# Edits to an Antibody Fv against a Winged Helix Domain

The target was a winged helix DNA-binding domain-containing protein from Actinomycetes.

Target sequence: MGHLRPGLDGGVGDRGAAVLRGRLDEAARMSHPRHDLDPIVHTPARFSILALLAAVDRAEFRLVRDTVELSDSALSQHLTTLEKADYVTVRKTQTGRRTTTWIALTRKGRTAFTRHVEILNQIANTDPPAQRAG

Starting Fv, with each chain numbered sequentially: VH: QVQLQQSAAELARPGASVKMSCKASGYNFILLVIHWIKQRPGQGLEWIGYILALLDLIEYNQKFRDKTTLTADKSSSTAYMQLSSLTSEDSAVYYCARFYDWEHGTDYWGQGTLVTVSA VL: QAVVTQESALTTSPGETVTLTCRSSTGPVPDDYQVNWVQEKPDHLFTGLIGGTSVRAPGVPARFSGSLIGDKAALTITGAQTEDEAIYFCALRLQARYVFGGGTKLTVL

Modelled complex:
Amino acid sequence: MGHLRPGLDGGVGDRGAAVLRGRLDEAARMSHPRHDLDPIVHTPARFSILALLAAVDRAEFRLVRDTVELSDSALSQHLTTLEKADYVTVRKTQTGRRTTTWIALTRKGRTAFTRHVEILNQIANTDPPAQRAG
Amino acid sequence: QVQLQQSAAELARPGASVKMSCKASGYNFILLVIHWIKQRPGQGLEWIGYILALLDLIEYNQKFRDKTTLTADKSSSTAYMQLSSLTSEDSAVYYCARFYDWEHGTDYWGQGTLVTVSA
Amino acid sequence: QAVVTQESALTTSPGETVTLTCRSSTGPVPDDYQVNWVQEKPDHLFTGLIGGTSVRAPGVPARFSGSLIGDKAALTITGAQTEDEAIYFCALRLQARYVFGGGTKLTVL
């Protein structure tokens, strides 16, 4: 990387040398996979909620609560976080006087969950998921 | 490639139990449910239940709740189904299957395990 | 629990459009359910065709489409081919639980 100070240089303009340096600096800053972990997904409870929804597509509040072993209030707080991220939708349906709360995984949420599993595998230094999952 | 390899055919007497297996390969076994389906000639398909190994979640069709026990061995990526108190009504082909959200994959079926119950 | 009813058999010819139907005993297909379609070919070869009522599985030919028509679910094959001769099952799916129909045998002559 020659002399690329502001001002005149002989063969490579400041803009050209800056672009090349930017690409080299970018390559050198390629970093540990942990920096790609999604903190919204990377909690025991939210990961488990997303794992269930990835497997069954949608579920009643009660099924999620009981499977992940959460209180009503803890599950509600996690769902608020997931809904704000657009990883799940929360819908209520009425059958007579009963209201059922449904939680469904969004496409964005499924992508985030799948990528999170891929990153965990990279960190763990295990074989790629393609040999163990389709 | 995704494969579900089921155990060999079973011949059993009324009142006995049989346990069949479904070994998964080519995907992360614990993250996806394994379904069990019964097929008798002329009776179509009946859904028995599923197991999600990651969360130890097991769901049964109520018709089969007292007939079947679903289990999984995470270390061998194998799901099991046990049929108890066999009768002639239990003679069928039993399938394991991985059903997937169609946005993200396709279904895979095992080859089936024939169970024959005779005196 | 709902009983799912399908035509027992249908016959079509190559190039024709054929529609298979799937009806619930409890009336219109409930809003909470999704409809899945599965193809069975000889030697118990099962292939998922349609999930979520209308979404084709990856790799399924575009001639297969799923829909709701009135109070029934429908699988339409636009331009049937000889390899489409098979048994077709529909199922109502809710929270990964399934109720299958009896199956429709499609003959393509």

All structures were modelled, and whether an edit raised, lowered or preserved binding was judged by computation rather than measured, so whether any of these designs really binds is unknown.

## Round 1: VH W102→P, VL R93→V, VL A96→L

The first round combined one edit in CDR-H3 with two in CDR-L3, and the set was predicted to impair binding greatly. In the template, VL R93 formed a salt bridge with target D57, and VL A96 rested against target V56. VH W102 had no lasting contact with the target. The model gave no trustworthy placement for the edited complex, so its new contacts cannot be read. One likely factor is that valine has no charge with which to answer D57, but the three edits were not separated. The template was unchanged.

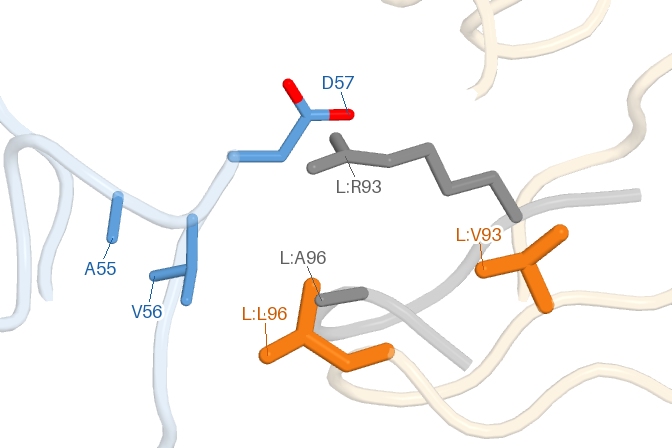
Close-up of VL R93→V and A96→L near target A55, V56 and D57, with the old side chains in gray, the new ones in orange and the target's residues in blue. Dashes in these pictures mark polar contacts in a single prediction; the text follows the consensus of the predictions, so the two can differ.

## Round 2: VH D101→R

This single edit reversed a charge in CDR-H3. It was predicted to impair binding, though not by a large margin. VH D101 had formed a salt bridge with target R110, on a helix. The arginine paired with target D57 instead, hydrogen-bonded to the backbone of target A54 and A55, and lay against A55. VL D32 also came to rest on target R58. These gains did not offset the change in the prediction, probably because an attraction to R110 had been replaced by two positive charges close together. D101 stayed in the template.

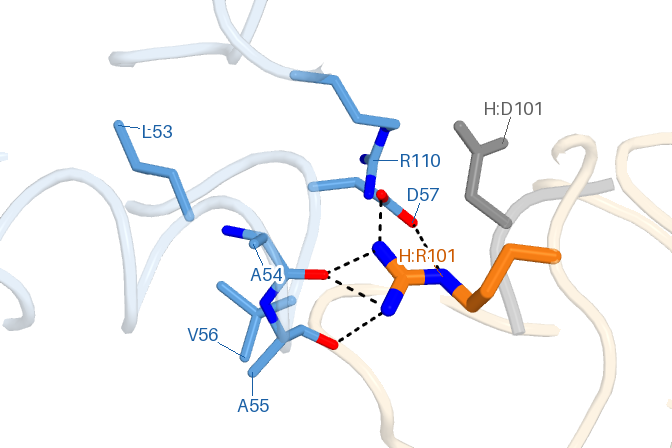
Close-up of VH D101→R with target L53, A54, A55, V56, D57 and R110.

## Round 3: VH D101→R, VL S54→T, VL Q95→R, VL A96→L

Here the same CDR-H3 edit was joined by one in CDR-L2 and two in CDR-L3. Together they were expected to weaken binding severely. VL Q95 was a busy residue in the template: it touched target A59, L63 and W102, and its side chain hydrogen-bonded to the backbone of target E60. VL S54 made no durable contact. No reliable pose emerged, so the fate of these contacts is unknown. Placing a charge where Q95 met largely nonpolar neighbors may have contributed, but the blame cannot be divided among four edits. None was kept.

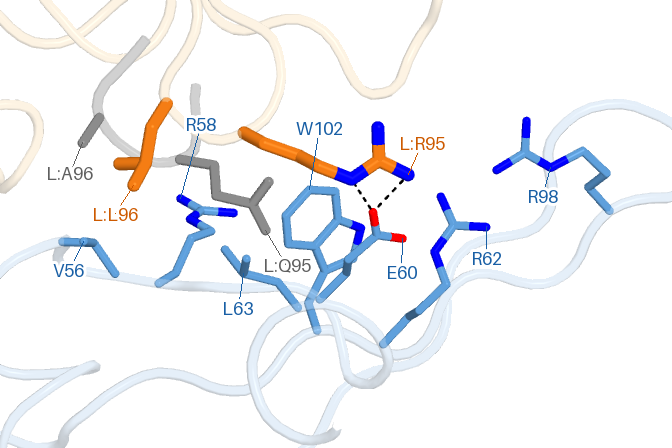
Close-up of VL Q95→R and A96→L with target V56, R58, E60, R62, L63, R98 and W102.

## Round 4: VL Y33→D, VL R93→V, VL A96→L

All three edits lay in the light chain, one in CDR-L1 and two in CDR-L3. The computed result was a large loss of binding. VL Y33 had no settled contact with the target, whereas R93 held D57 and A96 covered V56. Again the complex could not be modelled with confidence. The loss of R93's positive charge opposite D57 is a plausible cause, but this pair of CDR-L3 edits had not been tested apart. The template carried on unaltered.

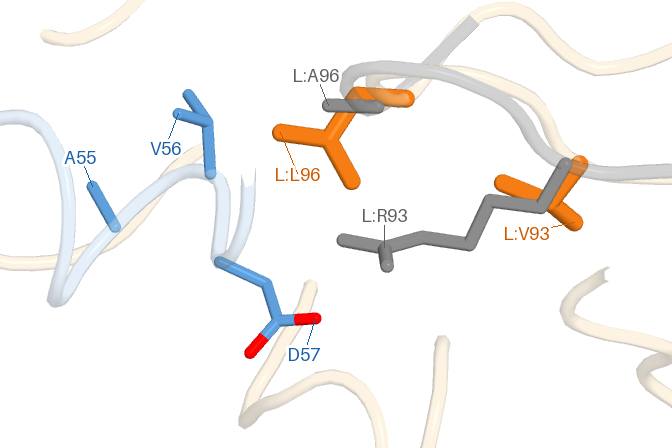
Close-up of VL A96→L and R93→V with target A55, V56 and D57.

## Round 5: VH Y27→H, VH V33→A, VH L55→E, VH L57→G

Two edits in CDR-H1 and two in CDR-H2 were made at once, and binding was predicted to suffer badly. In the template, VH V33 sat on target A55, while VH L55 covered target L52 and T67. VH L57 only grazed L52, L63 and T67, and Y27 made no stable contact. The edited pose was too uncertain to interpret. The set removed nonpolar surface and introduced a negative charge at position 55, beside a leucine, which probably suited this greasy patch poorly. All four edits were dropped.

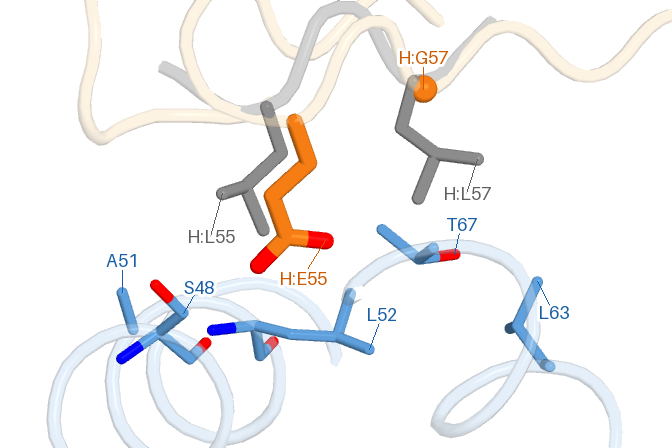
Close-up of VH L55→E and L57→G, with the variant laid onto the earlier design's pose, and target S48, A51, L52, L63 and T67.

## Round 6: VH L31→Y, VH D101→R, VH H104→E

This round changed one CDR-H1 residue and two in CDR-H3. Binding was predicted to be much poorer. The tyrosine at VH 31 kept the leucine's contact with target V117 and added target F47. R101 exchanged the salt bridge with R110 for one with D57, leaving its positive charge near R110. Position 104 had no firm contact before or after. The binder also shifted, and VH L52 lost its hold on target A55. The repulsion expected near R110 may have mattered, but the edits were not isolated. The template remained in place.

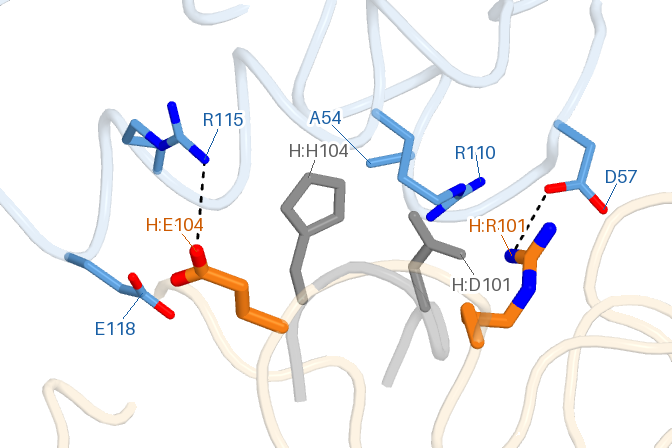
Close-up of VH D101→R and H104→E, with the old binder laid onto the new pose, and target A54, D57, R110, R115 and E118.

## Round 7: VL A96→L

A single CDR-L3 edit enlarged a small nonpolar side chain. It was predicted to impair binding. Leucine still rested on target V56, as alanine had, but the whole pose moved. VH L54 now met target A51, and VH E103 formed a salt bridge with R110. The listed contacts therefore do not explain the decline; the extra bulk may have fitted less well. Alanine was retained.

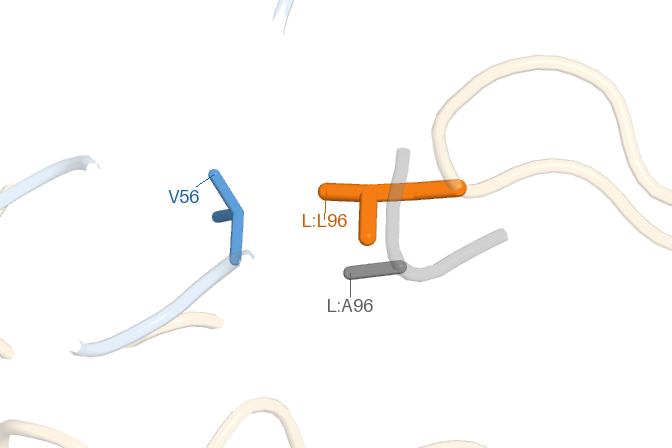
Close-up of VL A96→L with target V56.

## Round 8: VH L54→I, VH D101→K, VL Y33→D

The edits fell in CDR-H2, CDR-H3 and CDR-L1, and their combination was predicted to bind less well than the template. I54 settled on target F47, where leucine had made only slight contact with A51. K101 paired with D57 rather than R110, and position 33 stayed free of steady contacts. After a shift in pose, VH L55 touched target S48, and VL R93 hydrogen-bonded to the backbone of A55. Losing the acid opposite R110 may again have been costly, though three edits were in play. None was carried forward.

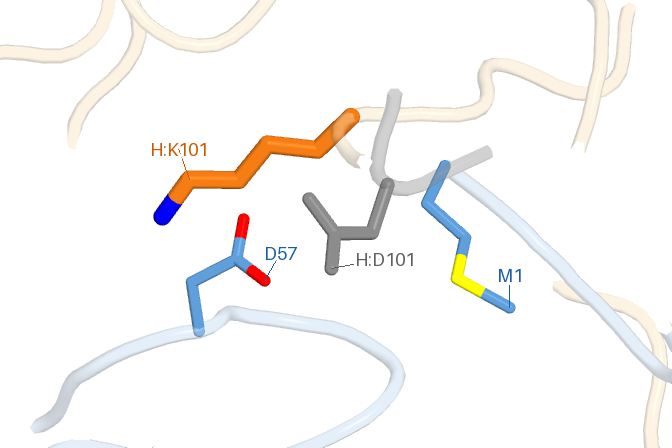
Close-up of VH D101→K, with the old binder laid onto the new pose, and target M1 and D57.

## Round 9: VL Q95→R

This round tested the CDR-L3 arginine alone, and the predicted loss of binding was large. The contacts of Q95 with A59, L63 and W102 disappeared, as did its hydrogen bond to the backbone of E60. R95 instead lay near target R58, another positive charge. The pose moved: VL D32 formed a salt bridge with R58, and VL R93 hydrogen-bonded to the backbone of A55, but VL L94 came away from W102. Like charges at R58 probably made arginine a poor replacement. Glutamine stayed.

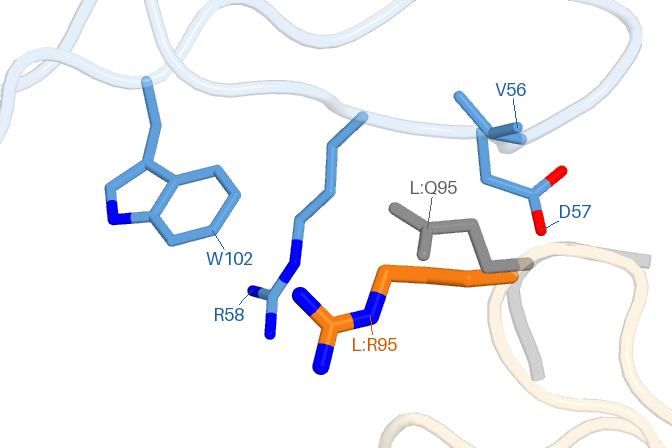
Close-up of VL Q95→R, with the old binder laid onto the new pose, and target V56, D57, R58 and W102.

## Round 10: VH V33→P

One CDR-H1 residue was replaced, and predicted binding was essentially unchanged. Both valine and proline lay against target A55, a small helical residue. Their similar size and nonpolar character may account for the equal result. With no gain to carry forward, the template kept V33.

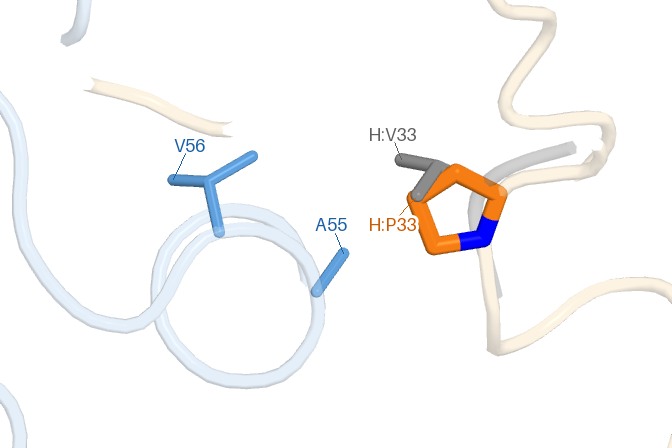
Close-up of VH V33→P with target A55 and V56.

## Round 11: VH V33→L, VH W102→P, VL V55→N

Edits in CDR-H1, CDR-H3 and CDR-L2 were combined here, and together they were predicted to improve binding. At VH 33, leucine kept the contact with A55 and extended to V56. Neither VH 102 nor VL 55 had a lasting target contact before or after. The larger nonpolar side chain at 33 is the most visible source of the gain, although the other two edits cannot be excluded. All three entered the template.

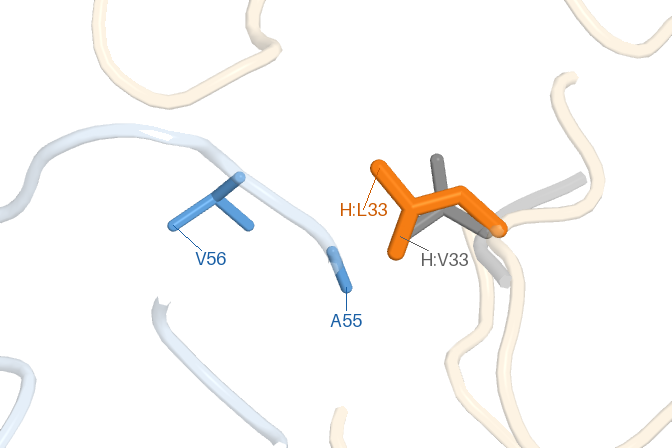
Close-up of VH V33→L with target A55 and V56.

## Round 12: VH L57→K

A lone CDR-H2 edit put a charged residue in place of a leucine, and it was predicted to improve binding further. In the new template, L57 had rested on target T67. Lysine kept that contact and added a hydrogen bond to T67, while VH L55 gave up its own contact there. Lysine's mix of a long carbon chain and a polar end probably suited threonine. K57 joined the template.

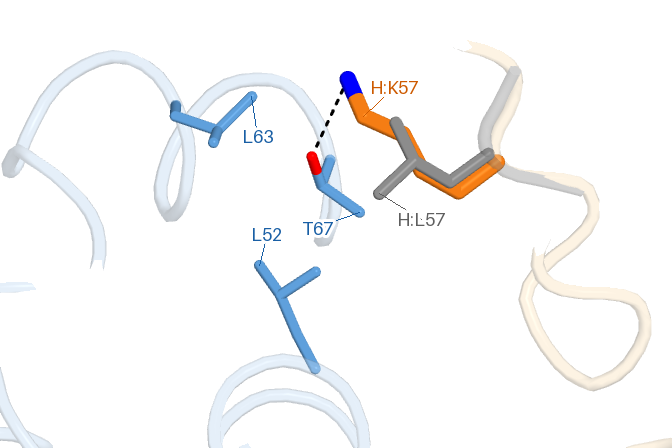
Close-up of VH L57→K with target L52, L63 and T67.

## Round 13: VH L31→S, VH L54→D, VH L55→F, VL Q95→V

This set spanned CDR-H1, CDR-H2 and CDR-L3, and binding was predicted to fall sharply. L31 and L54 had touched the target only lightly, near A55, F113 and V117 and near F47 and A51. L55 was firmly placed on S48, A51 and L52, and VL Q95 still held A59, L63, W102 and the backbone of E60. No dependable pose was obtained. Valine cannot hydrogen-bond through its side chain as glutamine did, which may be part of the answer, but the edits were not separated. The template did not change.

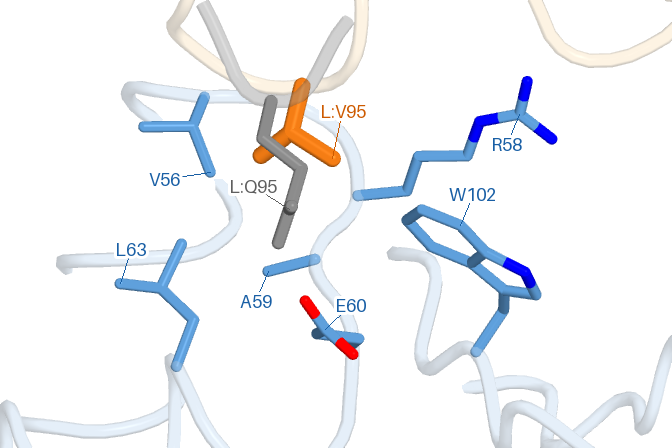
Close-up of VL Q95→V, with the variant laid onto the earlier design's pose, and target V56, R58, A59, E60, L63 and W102.

## Round 14: VL A96→L

The CDR-L3 leucine was tried again, now on the improved template, and was predicted to impair binding by a wide margin. It touched V56 and also L63. Elsewhere, VH L31 gained F113, and VH H104 gained A55 and a hydrogen bond to the backbone of A54. Against this, VH L33 lost A55, and VL D32 lost both its salt bridge with R58 and its own backbone's hydrogen bond to that residue. The larger side chain probably disturbed its surroundings more than its added contact repaid. A96 was kept.

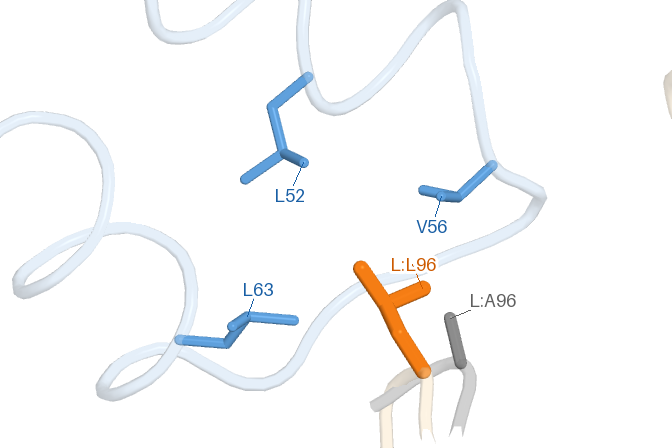
Close-up of VL A96→L, with the old binder laid onto the new pose, and target L52, V56 and L63.

## Round 15: VH L32→Y, VH L54→I, VH D101→R, VL Y33→D

Four edits, in CDR-H1, CDR-H2, CDR-H3 and CDR-L1, were made together, and the combination was predicted to improve binding. I54 rested securely on F47. In this template D101 no longer had a firm partner, so R101 displaced no salt bridge; it lay on A55 and hydrogen-bonded to the backbone of A54 and A55, although still near R110. VH L31 gained F113, and VL R93 paired with D57. Positions VH 32 and VL 33 made no steady contact. The absence of a D101–R110 pairing to lose may explain why arginine fared differently here, but its share of the gain is unknown. All four edits were adopted.

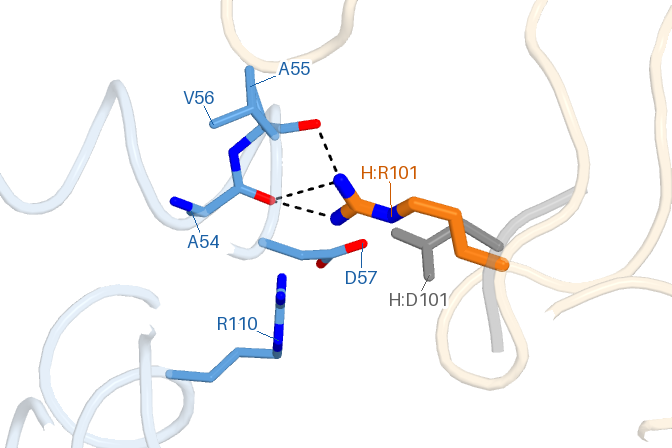
Close-up of VH D101→R with target A54, A55, V56, D57 and R110.

## The final design

The product of round 15 was the overall best, with a predicted improvement over the starting Fv that was large.

Final Fv: VH: QVQLQQSAAELARPGASVKMSCKASGYNFILYLIHWIKQRPGQGLEWIGYILAILDKIEYNQKFRDKTTLTADKSSSTAYMQLSSLTSEDSAVYYCARFYRPEHGTDYWGQGTLVTVSA VL: QAVVTQESALTTSPGETVTLTCRSSTGPVPDDDQVNWVQEKPDHLFTGLIGGTSNRAPGVPARFSGSLIGDKAALTITGAQTEDEAIYFCALRLQARYVFGGGTKLTVL

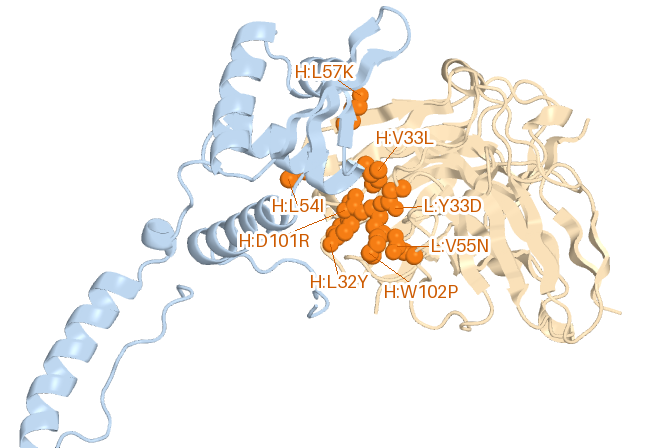
The whole final complex, with the target in pale blue, the binder in pale orange and the side chains that differ from the start as orange spheres.

## What this target wants from a binder

The predictions favor a nonpolar heavy-chain surface over the target's helices. Leucine at VH 33 suits A55 and V56, leucine at VH 55 covers S48, A51 and L52, and isoleucine at VH 54 meets F47, though it appeared in both a losing and a winning set. Leucine at VH 31 and 52 completes this surface. Polar or charged replacements at 31, 54 and 55 appeared only in losing combinations, so the case against them is suggestive. VH 57 is different: lysine alone was favored beside T67.

Charges need partners. The final model pairs VL R93 with D57, VL D32 with R58 and VH E103 with R110. Arginine at VH 101 was unfavorable when it replaced a working salt bridge to R110, yet was part of a favored set once that bridge was gone; its value depends on context.

In CDR-L3, the predictions favor glutamine at VL 95, where it combines nonpolar contact with a hydrogen bond to the backbone of E60, and a small alanine at VL 96 against V56. Arginine at 95 and leucine at 96 are best avoided, since each was unfavorable when tested alone. Replacing R93 with valine also looks unwise, although that edit was only ever tried alongside A96→L.